Designing a nanobody against kinase-associated protein B

The target is kinase-associated protein B from Bacillales, or possibly one domain of it. Its binding site spans strands, loops and a helical region, mixing hydrophobic patches with charged side chains.

Target sequence: MAELQVGEVVTGIYKTGKYIGEITEIRPQHYLVRVLAVIKHPMQGDLHSPKDADVLIFHERRALSFREQANIPKQMVKPFENEVPEYMESLKEAVAKMKTELAETASEWAEMSIKAMESLEKDYKF

Starting nanobody (VHH): EVQLLESGGGEVQPGGSLRLSCAASGSGFRFSLMSWYRQAPGKQREWVSTILDAEDISYAESVKGRFTISRDNAKNTLYLQMSSLRAEDTAVYYCARDRPDYDDDGGYYDYWGQGTLVTVKP

Folding the sequences together gives this model.
Amino acid sequence: MAELQVGEVVTGIYKTGKYIGEITEIRPQHYLVRVLAVIKHPMQGDLHSPKDADVLIFHERRALSFREQANIPKQMVKPFENEVPEYMESLKEAVAKMKTELAETASEWAEMSIKAMESLEKDYKF
Amino acid sequence: EVQLLESGGGEVQPGGSLRLSCAASGSGFRFSLMSWYRQAPGKQREWVSTILDAEDISYAESVKGRFTISRDNAKNTLYLQMSSLRAEDTAVYYCARDRPDYDDDGGYYDYWGQGTLVTVKP
């Protein structure tokens, strides 16, 4: 796979979210990517749950903030050649798309995820 | 605890096809990046493919167009459909799962299966 360069605009997948960003550093197995926009909002839920007696802990997972940097495996980074949307508009769209997809999913996880997304919307101050 | 168990390996003729499966136990499968790696005798382990979901898939150049990765989150199972197999595809194939822990920045694959052998015979 060809090496990408610092300054290149890319897409990258980080922790189940997908972002548009700019490469700021090249590392042996990763690119450091500064976030410019959100394509896919991270998935919600508890992945390695409880040290305590609770049965389930359902975690809210925020999208990376504008210009936050993330260390993304090189194989999950691809060149991006289209217009970069504005961060807040992209975040609103990513949240709306995820809520629509969750509403089409008939599961307890999807219902809990919708509640988490509604809580996050308040934090994002849409 | 997360466990990964590969299956579906075997012997096949050049040009043949095989489908590998990786059954995952434990919670959080749907949140994880999943990958296939392979290791031929005497060589270093080599990345093959990675999947987050149907829209977000990457392949090593050596397997593009011949291998297809997929997952079924309801069954906690990762797949690798291999076609047009060649002698150089002979290897032990491993599935790997990224740790979804937000704080883990040191390695992106902490869980590995024991592997399944694929042999492409002359």

Residues are numbered sequentially along each chain, without an antibody numbering scheme. All structures and effects on binding described here are computed, and none has been measured in a laboratory.

At the start, the binder's CDR1 loop sets Phe31 against a target patch that includes Met43, Leu47 and Trp109. CDR2 lays Leu52 on target Ile13 and Thr16, while its acidic residues pair with target Lys18 and Lys40. CDR3 reaches target Tyr14, Leu47 and Pro73. Each binder mutant is made from, and compared with, the best design so far, called the incumbent.

1. Gain, loss or no change from Y108E? Prediction: Gain, and this mutant becomes the incumbent. Tyr108 in CDR3 rests on target Pro73, whereas the glutamate finds no steady partner. The binder shifts, and its Arg30 loses its packing against target Met43. Lost contacts alone do not explain the gain, though removing the ring may let the binder settle differently.

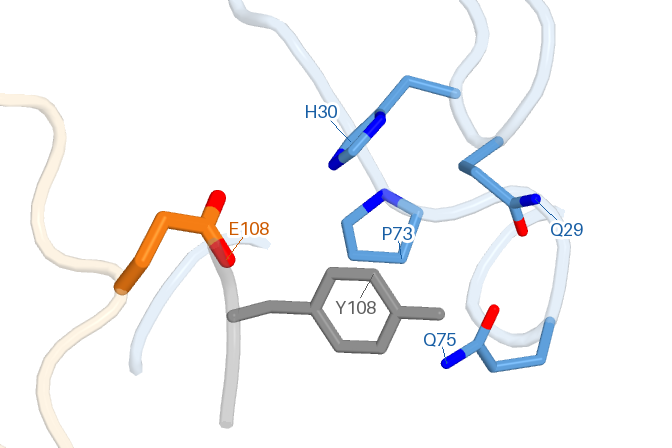
Y108E is shown near target Gln29, His30, Pro73 and Gln75, with the old side chain gray, the new one orange and target residues blue. Throughout, dashed lines are the polar contacts of just the one model drawn; only those that persist from model to model count as bonds in the text.

2. If R30I and Y111W are made together, is the modelled binder stronger or weaker? Prediction: Weaker, so neither is kept. Arg30 in CDR1 skims target Glu101, Glu104 and Thr105, while isoleucine only brushes target Met43. In CDR3, either ring at position 111 grazes target His48. Losing a positive charge near glutamates is a plausible cost, but the two mutations cannot be judged separately.

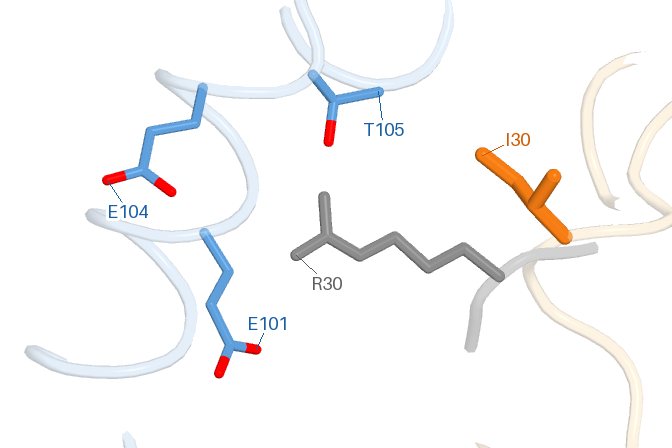
R30I is shown with target Glu101, Glu104 and Thr105.

3. Could S58A give the binder a tighter predicted hold? Prediction: Yes, a tighter hold, and S58A joins Y108E in the incumbent. Ser58 in CDR2 hydrogen-bonds to the backbone of target Gln75. Alanine lacks the hydroxyl and only lightly meets target Gln75 and Met76. The pose changes, and binder Arg97 gains a salt bridge to target Asp46. Giving up the hydrogen bond may allow a better fit elsewhere.

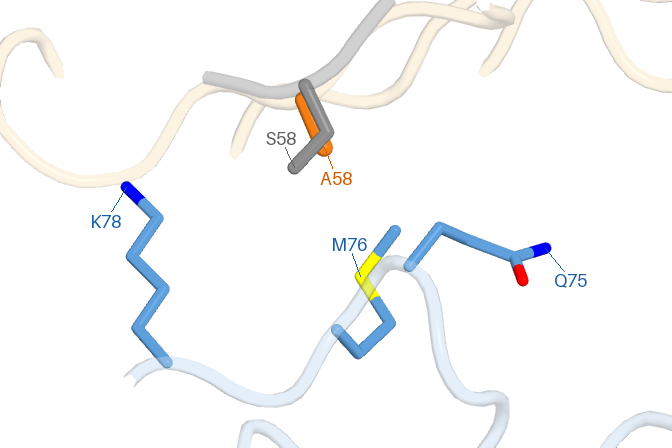
S58A is shown with target Gln75, Met76 and Lys78.

4. Does P100D bring a gain, a loss or no change? Prediction: Loss, and the incumbent stays. Pro100 in CDR3 lies against target Met43, Gly45 and Asp46, and its backbone hydrogen-bonds to target Arg61. Aspartate instead meets target Thr16 and Met43, and binder Arg97 loses its bridge to target Asp46. In this version of the loop, proline's rigidity may help keep those contacts aligned.

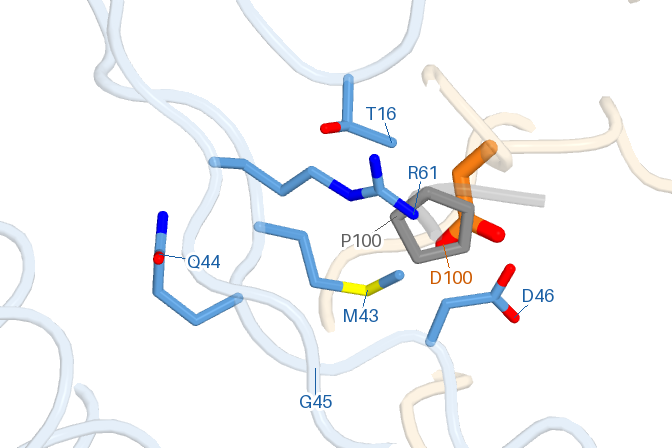
P100D is shown with target Thr16, Met43, Gly45, Asp46 and Arg61.

5. With G28I and D53P, would you expect a stronger or weaker binder? Prediction: Much weaker, and both are dropped. In the incumbent, Gly28 of CDR1 grazes target Met43 and Trp109, and Asp53 of CDR2 forms a salt bridge with target Lys40. The mutant cannot be placed reliably, so its contacts are unknown. Proline removes a charge and both mutations restrict the backbone, so either could be responsible.

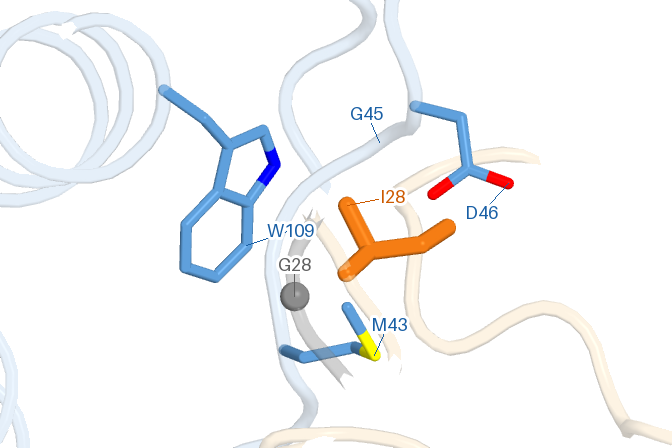
G28I is shown with the mutant laid onto the incumbent's pose, beside target Met43, Gly45, Asp46 and Trp109.

6. Could L52V tighten the modelled hold on the target? Prediction: No, the hold is far looser, and leucine stays. Both side chains contact target Ile13 from CDR2, but with valine the binder moves. Its Ser27, Arg30 and Phe31 lose target Trp109, Glu104 and Glu101 respectively, with Arg30 turning to target Trp109 and Phe31 gaining target Asp46. The shorter valine may reach Ile13 only by displacing CDR1.

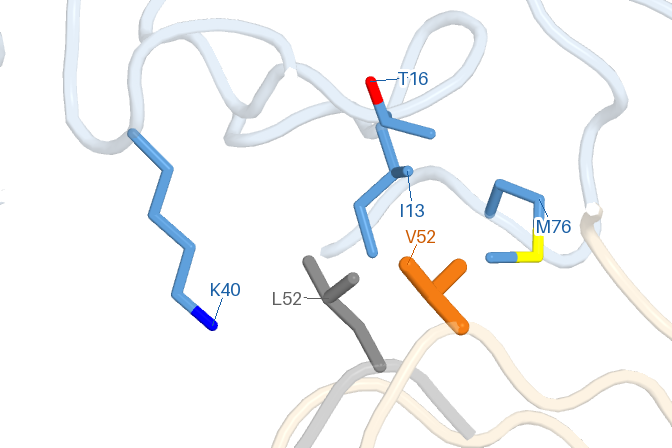
L52V is shown with target Ile13, Thr16, Lys40 and Met76.

7. Gain, loss or no change from S32Y with P100K? Prediction: Loss, so the incumbent stands. Ser32 in CDR1 only skims target Thr16 and Met43, while tyrosine hydrogen-bonds to the backbone of target Leu47. Binder Lys100, however, gives up proline's contacts and merely brushes target Lys15. The pose shifts, parting binder Arg30 from target Glu104 and binder Phe31 from target Glu101. The new bond apparently cannot repay these losses.

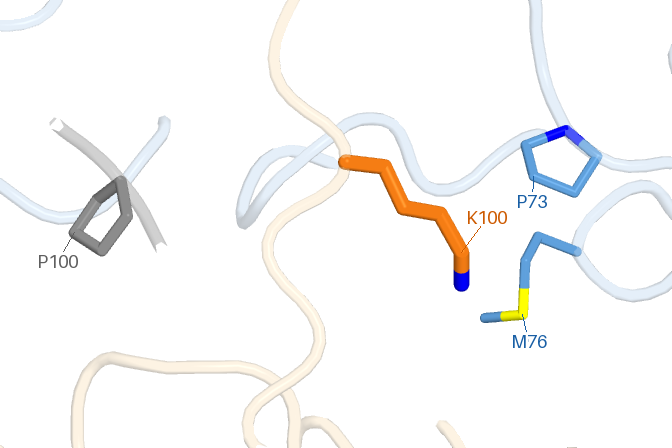
P100K is shown with the old binder laid onto the new pose, beside target Pro73 and Met76.

8. If D101N is made, is the computed binding stronger or weaker? Prediction: Weaker, and aspartate is retained. Asp101 in CDR3 hydrogen-bonds to target His48 and leans on target His59. Asparagine trades these for a backbone hydrogen bond to target Lys15. Since the side chains are similar in size, the negative charge may be what suits the histidines.

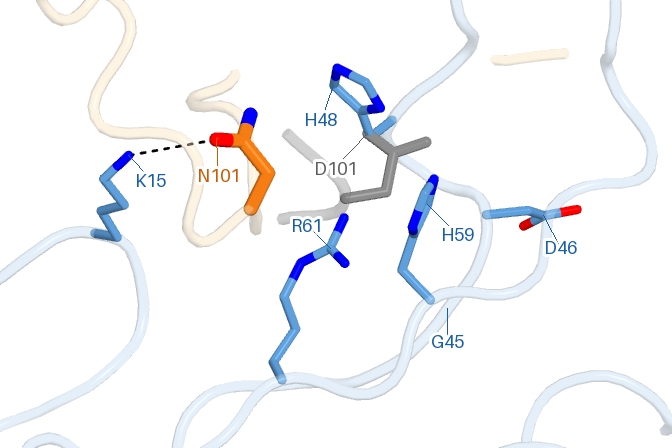
D101N is shown with target Lys15, Asp46, His48, His59 and Arg61.

9. Might S27L give the binder a firmer predicted grip? Prediction: No, a looser one, and serine stays. Ser27 in CDR1 sits against target Trp109, whereas leucine goes to target Leu47. In the shifted pose, binder Glu55 pairs with target Lys40, but binder Arg30 and Phe31 lose target Glu104 and Glu101. The larger hydrophobic side chain seems to draw CDR1 away from the helical region.

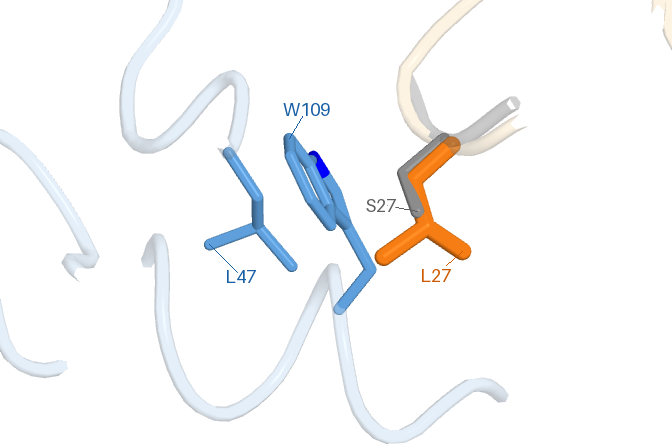
S27L is shown with the old binder laid onto the new pose, beside target Leu47 and Trp109.

10. Gain, loss or no change from the reversal E108Y? Prediction: Loss, so glutamate remains. Binder Glu108 has no stable contact, while the restored tyrosine nestles against target Tyr14, Lys15 and Pro73. The contacts do not explain this result, but it agrees with the first mutant: touching more of the target need not improve a design.

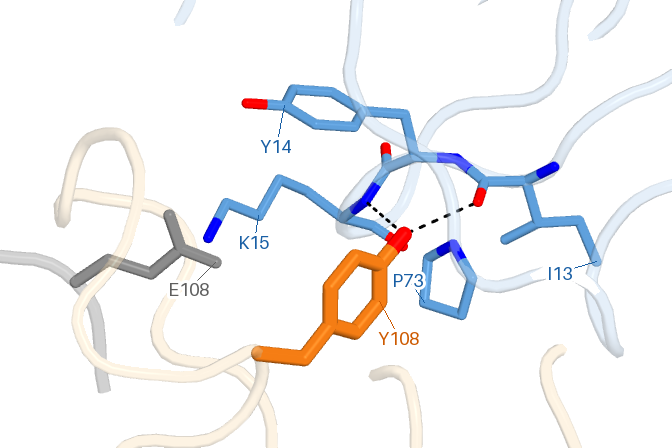
E108Y is shown with the old binder laid onto the new pose, beside target Ile13, Tyr14, Lys15 and Pro73.

11. Would L52G make the modelled binder stronger or weaker? Prediction: Much weaker, and it is discarded. Binder Leu52 covers target Ile13, but glycine has no side chain to do so. Salt bridges from binder Arg30 and Arg97 to target Glu104 and Asp46 also disappear. Together with L52V, this suggests that leucine's reach helps position the whole interface.

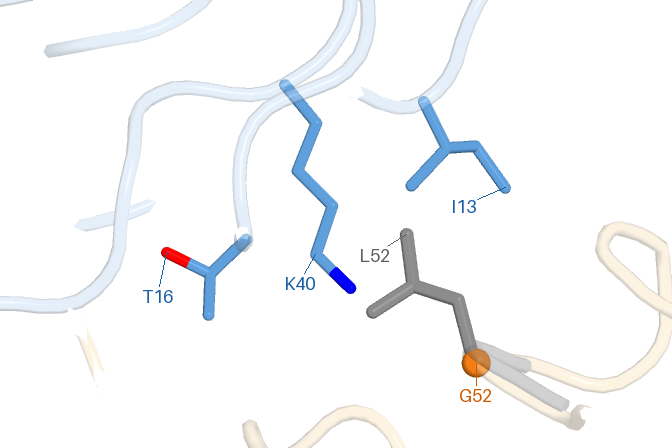
L52G is shown with target Ile13, Thr16 and Lys40.

12. Could F31M with D56I tighten the predicted hold? Prediction: No, it is far looser, and neither is kept. Phe31 in CDR1 fits among target Met43, Glu101, Leu102 and Trp109, while methionine reaches only target Met43 and Gly45. In CDR2, isoleucine still meets target Ile13 and Lys40 but forfeits aspartate's salt bridges to target Lys18 and Lys40. The binder shifts, losing further CDR1 contacts, and its Glu55 pairs with target Lys97 while nearing the like-charged target Glu101. Either the lost ring or the lost charge could account for the decline.

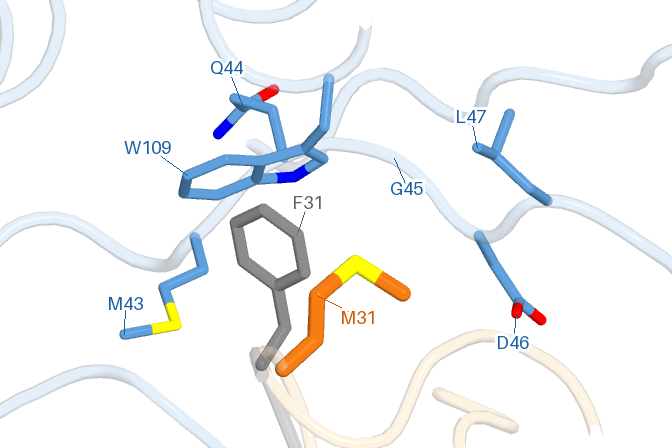
F31M is shown with the old binder laid onto the new pose, beside target Met43, Gly45, Asp46, Leu47 and Trp109.

13. Is G28Y a gain, a loss or no change? Prediction: A large loss, and glycine stays. Binder Gly28 lightly meets target Met43 and Trp109, whereas tyrosine presses against target Leu47 and Trp109. Meanwhile, binder Ser27 loses that tryptophan and binder Arg97 loses target Asp46. The ring may crowd its neighbors, or CDR1 may need glycine's flexibility.

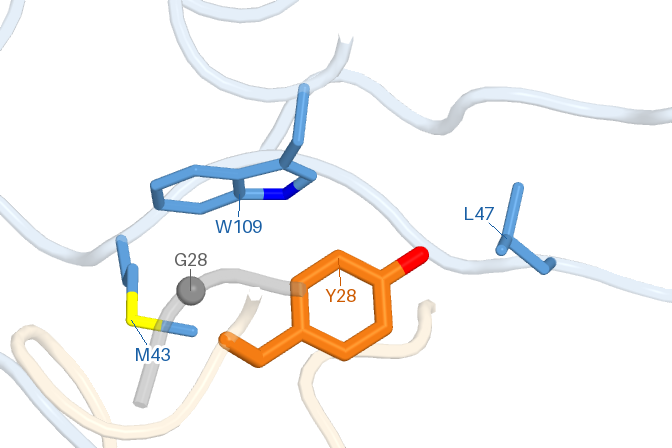
G28Y is shown with target Met43, Leu47 and Trp109.

14. If R30E and P100D are combined, would you expect a stronger or weaker binder? Prediction: Much weaker, leaving the incumbent in place. Binder Arg30 pairs with target Glu104, but glutamate finds no lasting partner. Binder Asp100 loses proline's contacts and lies close to target Asp46, which parts from binder Arg97 as the pose changes. Charge repulsion could contribute at both positions.

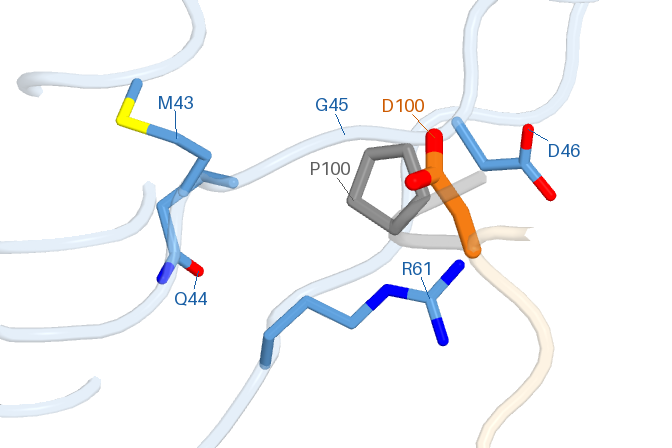
P100D is shown with target Met43, Gln44, Gly45, Asp46 and Arg61.

15. Could D98L with Y102G give a tighter computed hold? Prediction: Yes, a tighter hold, and both enter the incumbent. In CDR3, leucine lies against target Lys15 as aspartate does, while glycine gives up tyrosine's hydrogen bond to target Arg61 and just grazes Lys15. Binder Leu52 gains contact with target Thr16. Leucine may suit the lysine's hydrocarbon stem and glycine may relax the loop, but neither effect is isolated.

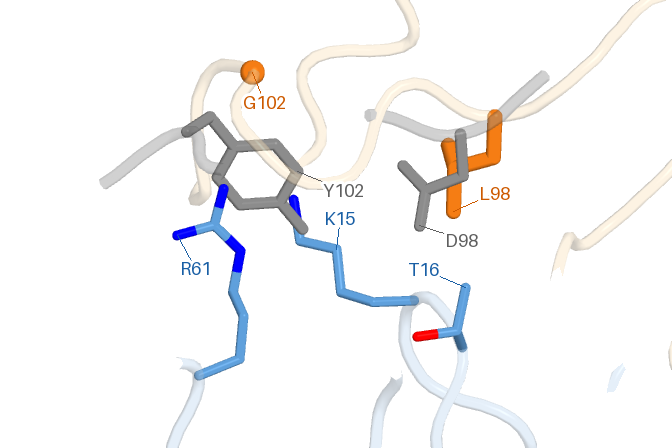
D98L and Y102G are shown with target Lys15, Thr16 and Arg61.

16. Gain, loss or no change from R99W? Prediction: Loss, and arginine is kept. Arg99 in CDR3 scarcely reaches target His48, while tryptophan rests against target Asp46 and His48. Binder Leu52 loses its contact with target Thr16. The bulky, uncharged ring may be a poorer neighbor for this polar patch despite the added packing.

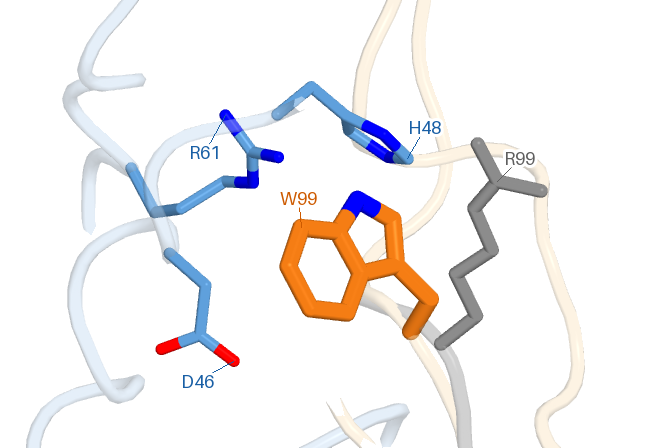
R99W is shown with target Asp46, His48 and Arg61.

17. With P100D and D110Y, is the modelled binder stronger or weaker? Prediction: Stronger, and both are carried forward. Binder Pro100 touches target Met43 and bonds through its backbone to target Arg61. Aspartate now forms a salt bridge with that arginine, as does binder Asp104. Position 110, also in CDR3, has no steady target contact before or after. P100D alone is unfavorable in mutant 4, so any benefit from it probably depends on D110Y or on the loop changes from mutant 15.

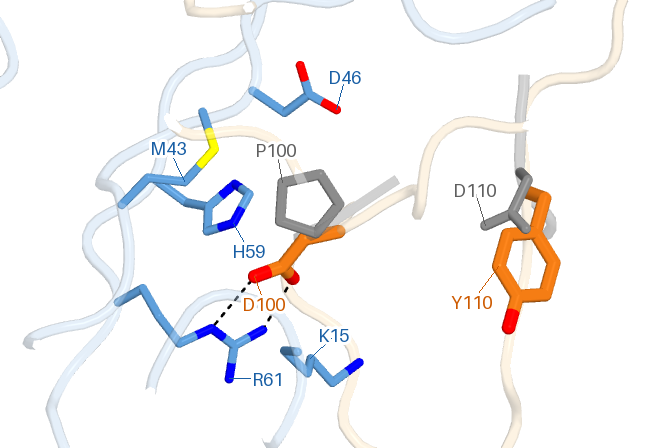
P100D and D110Y are shown with target Lys15, Met43, Asp46, His59 and Arg61.

The best design overall is mutant 17, which carries S58A, D98L, P100D, Y102G, Y108E and D110Y. It is predicted to be far better than the start, and its interface is modelled with confidence.

Final sequence: EVQLLESGGGEVQPGGSLRLSCAASGSGFRFSLMSWYRQAPGKQREWVSTILDAEDIAYAESVKGRFTISRDNAKNTLYLQMSSLRAEDTAVYYCARLRDDGDDDGGEYYYWGQGTLVTVKP

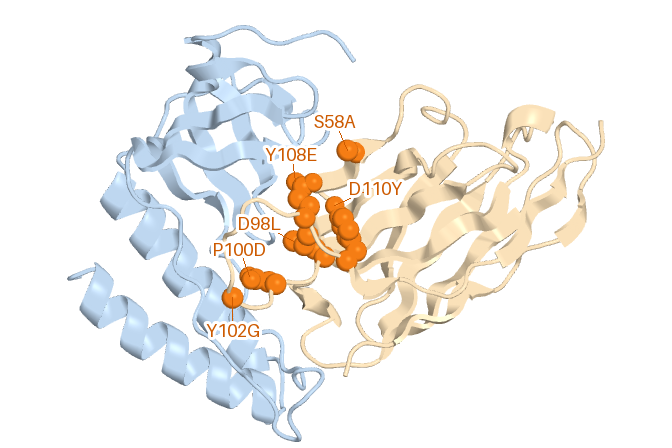
The final complex is shown with the target pale blue, the binder pale orange and side chains that differ from the start as orange spheres.

What does this target want from a binder? In CDR1, the predictions favor small residues at 27 and 28, beside an aromatic Phe31 that sits among target Met43, Met98, Glu101, Leu102 and Trp109. They also favor keeping Arg30 near the target's helical glutamates, although positions 30 and 31 are changed only in paired mutants.

In CDR2, they favor the full length of Leu52 against target Ile13, Thr16 and Lys40, with alanine at 58. The acidic binder residues Asp53 and Asp56 pair with target Lys40 and Lys18, and the backbone of binder Ile57 bonds to target Lys78. Nearby, framework Trp47 and Thr50 cover target Gln75 and Met76.

In CDR3, the favored design matches charges: Arg97 with target Asp46, Asp100 with target Arg61, and Asp104 with target Lys15 and Arg61. Aspartate at 100 is favored only alongside the other loop mutations. Binder Leu98 lies along target Lys15, while binder Glu108 and Tyr111 hydrogen-bond to target His30 and Asp46.

The predictions argue against shortening binder Leu52, neutralizing Asp101, or placing large hydrophobic side chains at 27, 28, 99 or 108. A new local contact on this target often comes at the expense of others across the interface.